# Nanobody substitutions against a MaoC-like protein

The target is the MaoC-like domain-containing protein from Maricaulis.

Target sequence: MNRTASLERSFSQADFDAFAHVSGDNNPIHVDPEFAARTRFGQTVAHGALLCAVLRGLVEELVPGGRQIRQATQYSAPSPVDQRLRFDAEMVAENGSVARIRLQVMRLSDMVITCSGETEVEA

Starting nanobody, numbered sequentially along its chain: EVQLVESGGGLVQAGESLRLSCAASGSIVSTNLVGWYRQPPGKQREGVAAIFSDDDTVYAESVKGRFAISKANAKNTVYLQMNSLRPEDTAVYYCKVDQSFDDYWGQGTQVTVSS

The predicted pose of the binder on its target:
Amino acid sequence: MNRTASLERSFSQADFDAFAHVSGDNNPIHVDPEFAARTRFGQTVAHGALLCAVLRGLVEELVPGGRQIRQATQYSAPSPVDQRLRFDAEMVAENGSVARIRLQVMRLSDMVITCSGETEVEA
Amino acid sequence: EVQLVESGGGLVQAGESLRLSCAASGSIVSTNLVGWYRQPPGKQREGVAAIFSDDDTVYAESVKGRFAISKANAKNTVYLQMNSLRPEDTAVYYCKVDQSFDDYWGQGTQVTVSS
């Protein structure tokens, strides 16, 4: 059985605003509800990097102190403000000291995958 | 490449049960997220249930307590047990497997629940 780590959470607008502040990514789709309301999304949505930051915490659980060699992610749907999200990291292979870990984020209201990918970390 | 084949749909009366099966080509059920989705007449496809590689499950609120998702890893098959069926459960049911960079859908199986 593969080792896994997961969590459920949502992000408030304050969470998005804080991430925009520290990252410098102030794209209005993340921080301006009035702008977002005019788009097809209707609400502000999470930065891809914010989702990756949460996923990185799960990777740390699976491989404590591991050094990230590479990561590839794709963003197939938006993760809107205040939506419940399920984050998953799963070790799918080990080759020597390198673990290959699958990453996923699901929007729980409609079970849509919003982010998926893989990372490799060296223990 | 992955192929998914749903079966077990049909016409039933309200209150009855059906069990849907999704057989996958290749050994992918034990290591991937697998879900059931449905498209009611005239509506967009919606999520019904999902089972994660760690066997944790999630359900749409409308089906909680009535539907159960399960898998048989040795058979590379995912099931949806549907109990206490209602007319609003009428839809084409699809299974989906999510891999890291790709997803795969079955062809769908029709479930019709008459009152």

All structures and binding changes here come from computation, not from experiment.

## The CDR2 and CDR3 contacts

Mutant 1. What does p.Phe52Tyr/p.Asp56Glu do to the starting design, the initial template?

Prediction: It is predicted to impair binding severely. In the template's CDR2, Phe52 lies against target Arg86, Asp88 and Met106, while Asp56 forms a salt bridge with that arginine. The mutant cannot be placed reliably, so any harm from the added hydroxyl or the longer acid is conjecture.

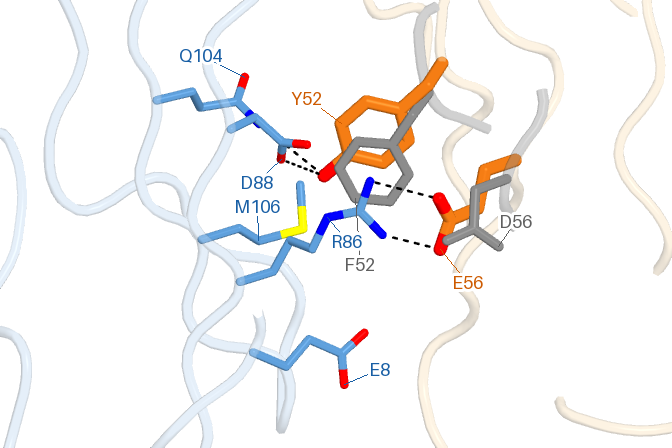
The p.Phe52Tyr/p.Asp56Glu sites, with old side chains gray, new ones orange and target residues, including Arg86, Asp88 and Met106, blue. Here and below, any dashes link polar atoms that lie close in one sampled model; the discussion ignores those that don't recur across predictions.

Mutant 2. How does p.Phe52Tyr/p.Asp56His/p.Tyr59Leu/p.Ser100Ile fare?

Prediction: Binding is predicted to be greatly impaired, and no dependable pose emerges. Histidine lacks the negative charge that pairs with target Arg86, and isoleucine lacks the hydroxyl that binder Ser100 offers target Glu118. Either loss could matter, but neither is isolated.

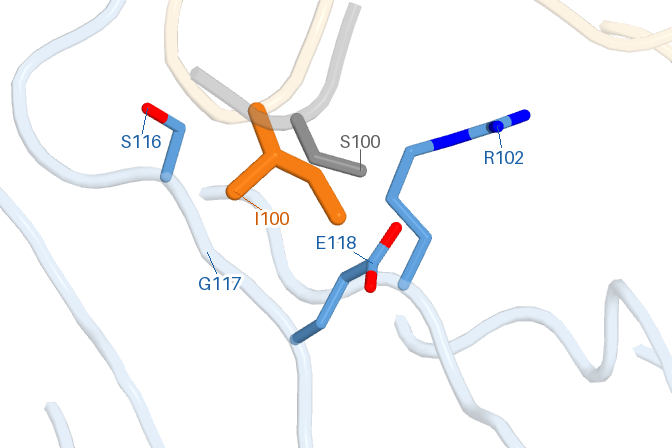
The p.Ser100Ile substitution, overlaid on the template's pose, near target Ser116, Gly117 and Glu118.

Mutant 3. What follows from p.Phe101Lys in CDR3?

Prediction: This substitution alone is predicted to impair binding sharply. The binder's Phe101 rests on target Ala72, Gln74, Gly117 and Glu118. A flexible, charged lysine probably cannot cover these strands as a flat ring does, though there is no reliable pose to check.

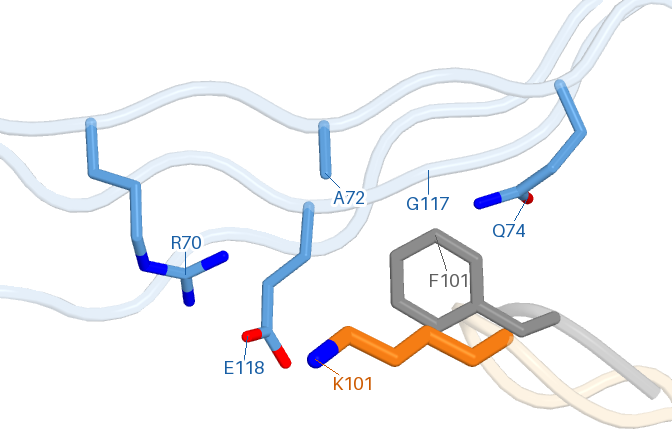
The p.Phe101Lys site with target Ala72, Gln74, Gly117 and Glu118.

## CDR1 and the neighbouring CDR2 loop

Mutant 4. What is the effect of p.Thr31Ile in CDR1?

Prediction: It is predicted to improve binding, and this mutant becomes the template. The backbone of binder Thr31 hydrogen-bonds to target Arg102, whereas Ile31 has no persistent partner. Other contacts also lapse, including the bond from binder Ser53 to target Glu90, so the contacts do not explain the gain.

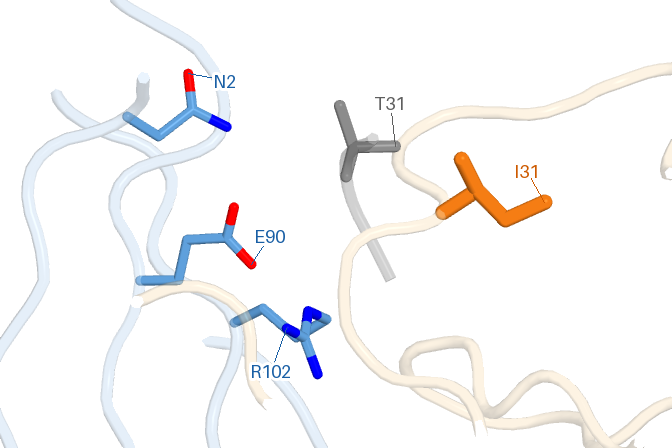
The p.Thr31Ile site beside target Asn2, Glu90 and Arg102.

Mutant 5. How does the template respond to p.Leu33Thr/p.Asp54Asn?

Prediction: The pair is predicted to improve binding and is carried forward. Binder position 33 trades packing against target Gln104 for a hydrogen bond, and position 54 trades its salt bridge with target Arg86 for a neutral one. Binder Ile31 and Ser53 regain their bonds to target Arg102 and Glu90. Small, uncharged polar groups may suit this surface, but the two effects cannot be separated.

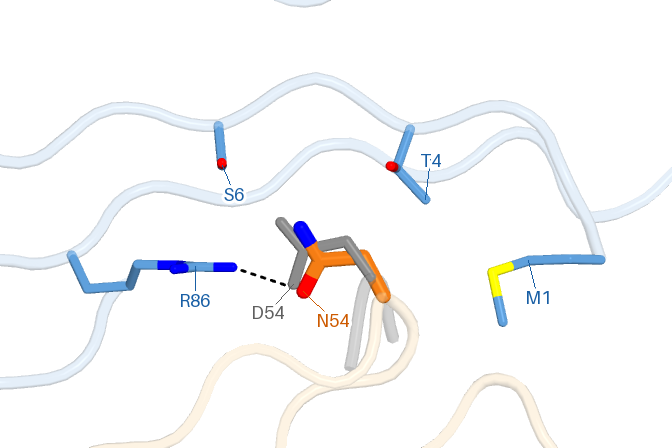
The p.Asp54Asn site with target Thr4, Ser6 and Arg86.

## CDR3 along the target strand

Mutant 6. What happens with p.Ser100Asp?

Prediction: Aspartate is predicted to impair binding. Binder Ser100 hydrogen-bonds through its backbone to target Ser116 and Gly117, and also bonds to Glu118. Asp100 merely grazes target Arg102, perhaps because Glu118 repels its negative charge.

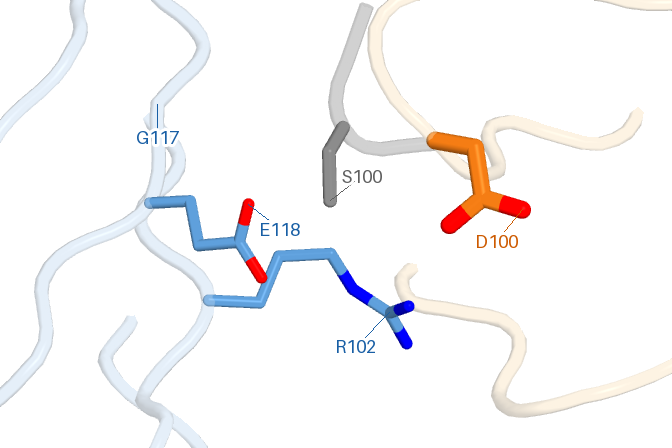
The p.Ser100Asp site with target Arg102, Gly117 and Glu118.

Mutant 7. What does p.Gln99Thr do next door?

Prediction: Binding is predicted to stay about the same, and the template is retained. Both residues only brush target Ser116, which suggests that little depends on this side chain's length.

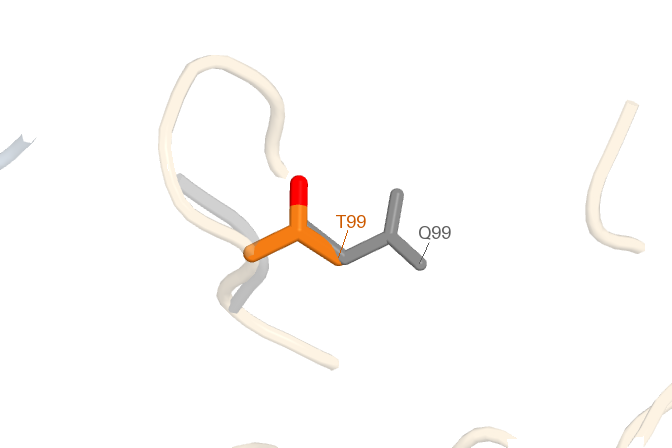
The p.Gln99Thr site, with no target residue near enough to draw.

Mutant 8. How does p.Thr33Ser/p.Ser53Asn/p.Val58Ile/p.Phe101Pro compare?

Prediction: Together they are predicted to impair binding greatly. Binder positions 33, 53 and 58 keep their partners, but Pro101 loses the aromatic packing and the backbone hydrogen bond to target Gln74. Proline, which restricts the backbone and has no amide hydrogen, is a plausible cause, though untested alone.

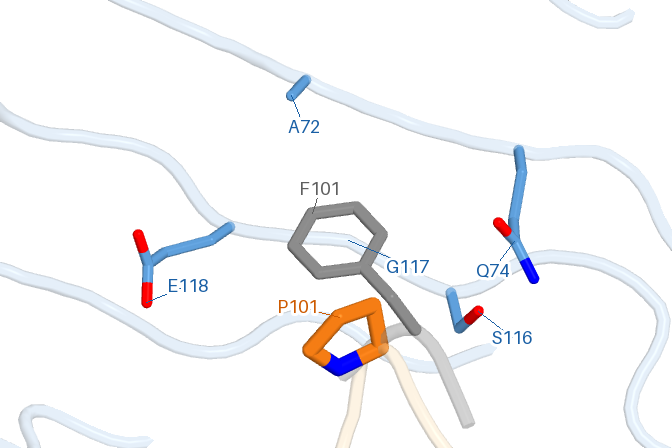
The p.Phe101Pro site with target Ala72, Gln74 and Glu118.

Mutant 9. What results from p.Asp55Leu/p.Ser100Asn?

Prediction: Impaired binding is predicted. Binder position 55 has no lasting contact either way, while Asn100 gives up serine's hydrogen bonds along the target strand. Neutral asparagine loses them just as aspartate does, so size or shape may matter beyond charge.

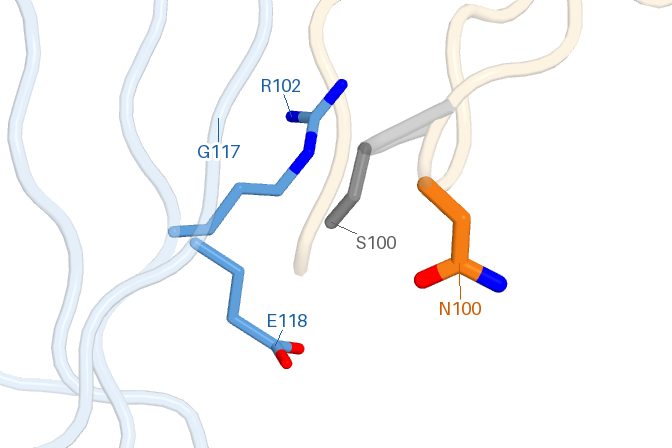
The p.Ser100Asn site near target Arg102, Gly117 and Glu118.

## The aromatic contacts and the rim

Mutant 10. What does p.Asn32Asp/p.Ala50Tyr/p.Phe52Lys/p.Phe101Tyr do?

Prediction: The combination is predicted to impair binding severely, and it yields no trustworthy pose. Binder Ala50 sits against target Met106 and Met111, where tyrosine may not fit, and binder Lys52 would bring positive charge near target Arg86. Both explanations remain speculative.

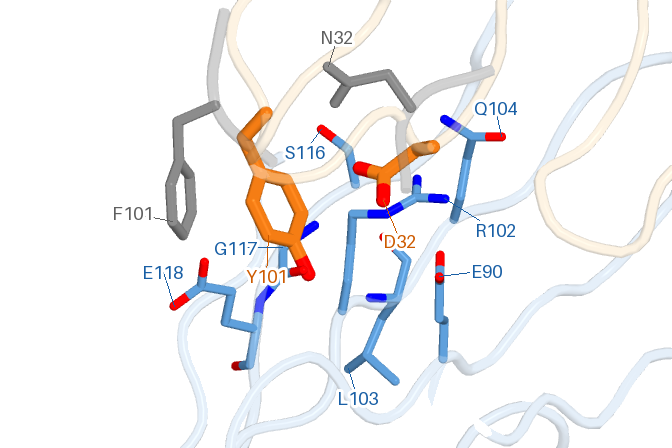
The p.Asn32Asp/p.Phe101Tyr substitutions, overlaid on the template's pose, with target Arg102, Gln104 and Glu118.

Mutant 11. What is the effect of p.Phe52Leu?

Prediction: Leucine is predicted to impair binding. It still meets target Arg86 but loses phenylalanine's contact with Met106, as does binder Ala50 with its own. A broad ring seems to span the arginine and methionine better than a smaller, branched side chain.

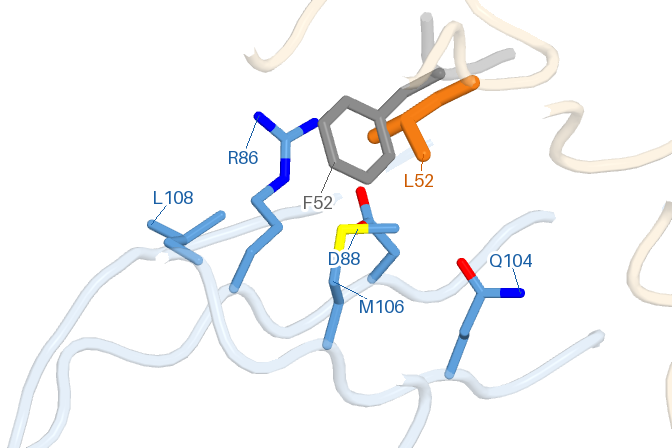
The p.Phe52Leu site with target Arg86, Asp88 and Met106.

Mutant 12. How does p.Ile28Thr/p.Asp55Gly/p.Gln99Thr/p.Asp102Ser fare?

Prediction: This set is predicted to improve binding and gives the new template. Binder positions 28 and 55 still lack stable contacts, while Thr99 and Ser102 only skim target Ser116 and Gln74, respectively. The gains appear in CDR1, where the Ser30 backbone bonds to target Arg102, and Asn32 leans on that arginine and bonds to target Gln104. The benefit may be indirect, through loop shape or reduced negative charge. No single substitution earns the credit, although p.Gln99Thr alone is predicted to be neutral.

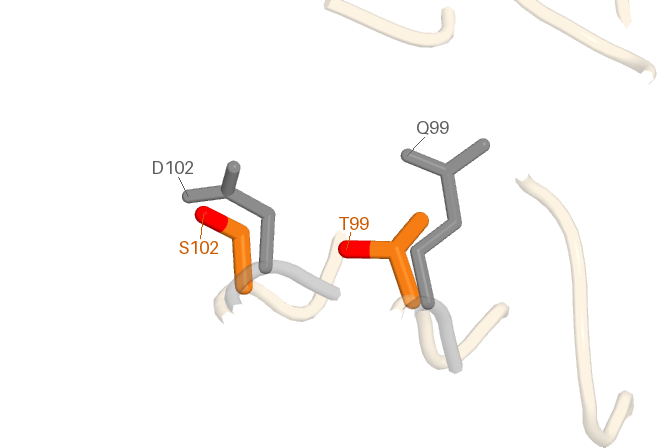
The p.Gln99Thr/p.Asp102Ser sites, with no target residue within drawing distance.

Mutant 13. What follows from p.Ile31Thr/p.Phe101Tyr?

Prediction: Binding is predicted to be impaired. Binder Tyr101 gains a hydrogen bond to target Glu118 but stops packing against Ala72, Gln74 and Gly117. Binder Thr31 loses the backbone bond to target Arg102, and the newly gained CDR1 contacts vanish. Since p.Ile31Thr reverses a favorable substitution, tyrosine cannot take sole blame.

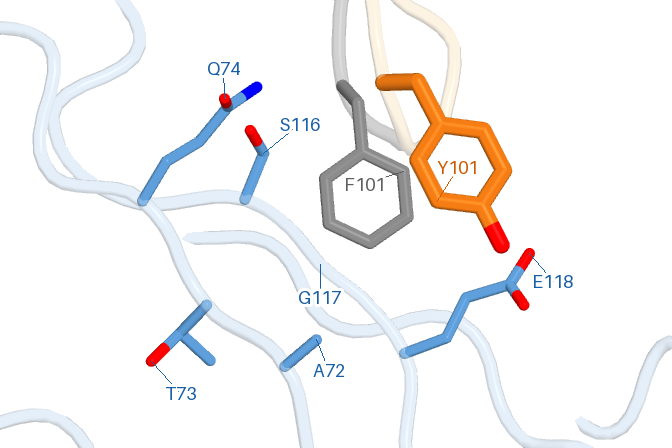
The p.Phe101Tyr site with target Ala72, Gln74, Gly117 and Glu118.

## Around target Gln104 and Met106

Mutant 14. What happens with p.Thr33Leu/p.Asn54Asp/p.Val58Ala/p.Ser102Asp?

Prediction: These substitutions are predicted to impair binding. Binder Leu33 lies against target Gln104, Met106 and Ile113 but lacks threonine's hydrogen bond. Binder Asp54 restores the salt bridge to target Arg86, yet sits near the like-charged Asp88. Binder Ala58 scarcely reaches target Met111, and binder Asp102 has no stable partner. Extra packing and a salt bridge apparently do not offset the combined costs.

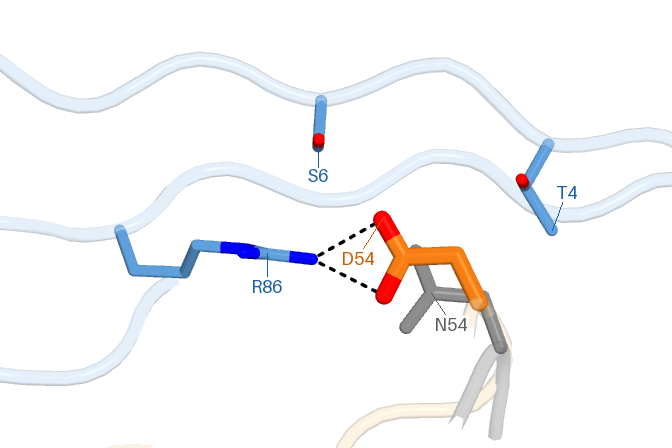
The p.Asn54Asp site beside target Thr4, Ser6 and Arg86.

Mutant 15. How does p.Phe52Tyr/p.Tyr59Trp compare?

Prediction: A large impairment of binding is predicted. Binder Tyr52 keeps phenylalanine's partners and adds target Asp88, while binder Trp59 loses a glancing contact with target Met111. CDR1 also sheds contacts with target Arg102 and Gln104. The local changes hardly explain so large an effect. Every mutant carrying Tyr52 fares badly, but always alongside other substitutions.

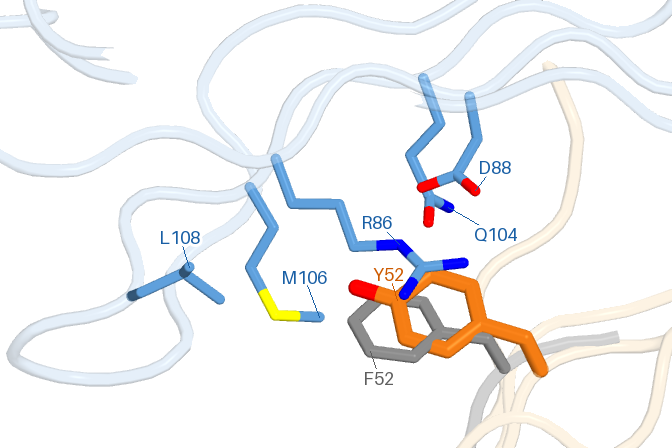
The p.Phe52Tyr site with target Arg86, Asp88 and Met106.

Mutant 16. What does p.Thr33Tyr/p.Tyr59Phe/p.Asp98Thr/p.Ser100Thr do?

Prediction: It is predicted to impair binding greatly. Binder Tyr33 replaces the hydrogen bond to target Gln104 with packing, and binder Thr98 loses contact with target Ile113. Binder Thr100 keeps a hydroxyl yet no longer bonds to target Gly117 or Glu118, hinting that even an extra methyl is awkward there.

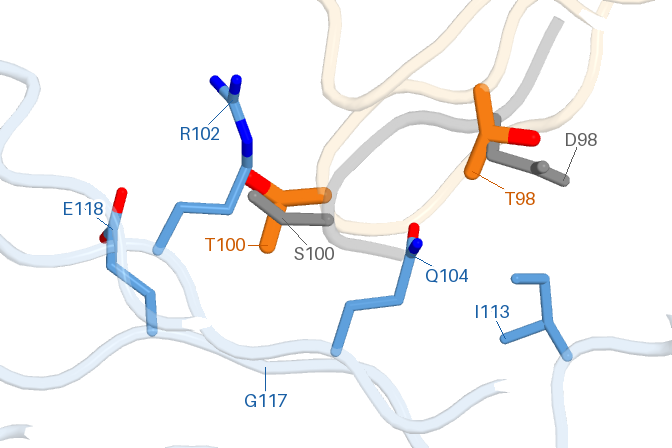
The p.Asp98Thr/p.Ser100Thr sites with target Gln104, Ile113, Gly117 and Glu118.

Mutant 17. What results from p.Thr33Gln/p.Asp98Leu?

Prediction: Binding is predicted to be severely impaired. Binder Gln33 still bonds to target Gln104, but binder Leu98, although hydrophobic, only grazes target Ile113. Binder residues 30 to 32 lose their hold on target Arg102, so the larger side chains may displace CDR1.

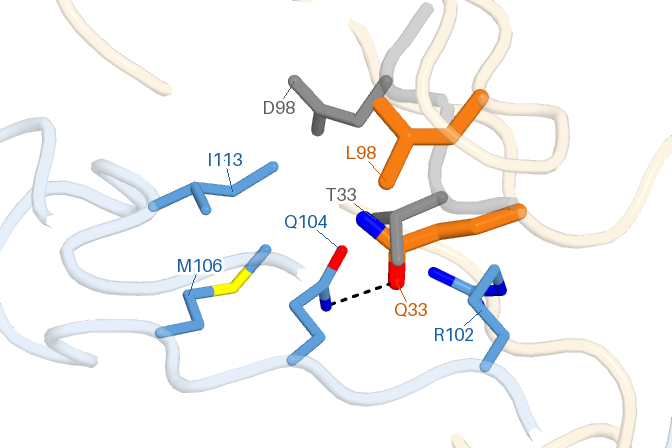
The p.Thr33Gln/p.Asp98Leu sites with target Arg102, Gln104 and Ile113.

## The whole interface

The best design is mutant 12, predicted to bind far better than the start. It carries p.Ile28Thr/p.Thr31Ile/p.Leu33Thr/p.Asp54Asn/p.Asp55Gly/p.Gln99Thr/p.Asp102Ser.

Final sequence: EVQLVESGGGLVQAGESLRLSCAASGSTVSINTVGWYRQPPGKQREGVAAIFSNGDTVYAESVKGRFAISKANAKNTVYLQMNSLRPEDTAVYYCKVDTSFSDYWGQGTQVTVSS

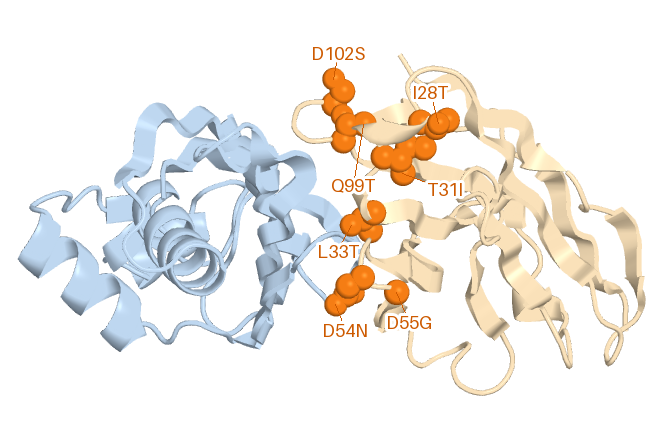
The final complex, with the target pale blue, the binder pale orange and side chains that differ from the start as orange spheres.

The predictions favor a binder that keeps Phe101 over target Ala72, Gln74, Gly117 and Glu118, a small Ser100 bonded along the target strand, and Phe52 across target Arg86 and Met106. Single substitutions support each of these, as well as the binder's Ile31.

With less direct evidence, they favor compact, neutral hydrogen-bonding residues at binder positions 33 and 54, facing target Gln104 and Arg86, and a CDR1 backbone that engages target Arg102. The best design also retains Ser53 bonded to target Glu90, Asp56 paired with target Arg86, Tyr37 and Val58 against target Met111, and Asp98 against target Ile113.

They disfavor enlarging binder Ser100, replacing either interface phenylalanine, or enlarging Thr33 while replacing Asp98. Peripheral binder positions such as 28, 55, 99 and 102 appear to leave more room for change.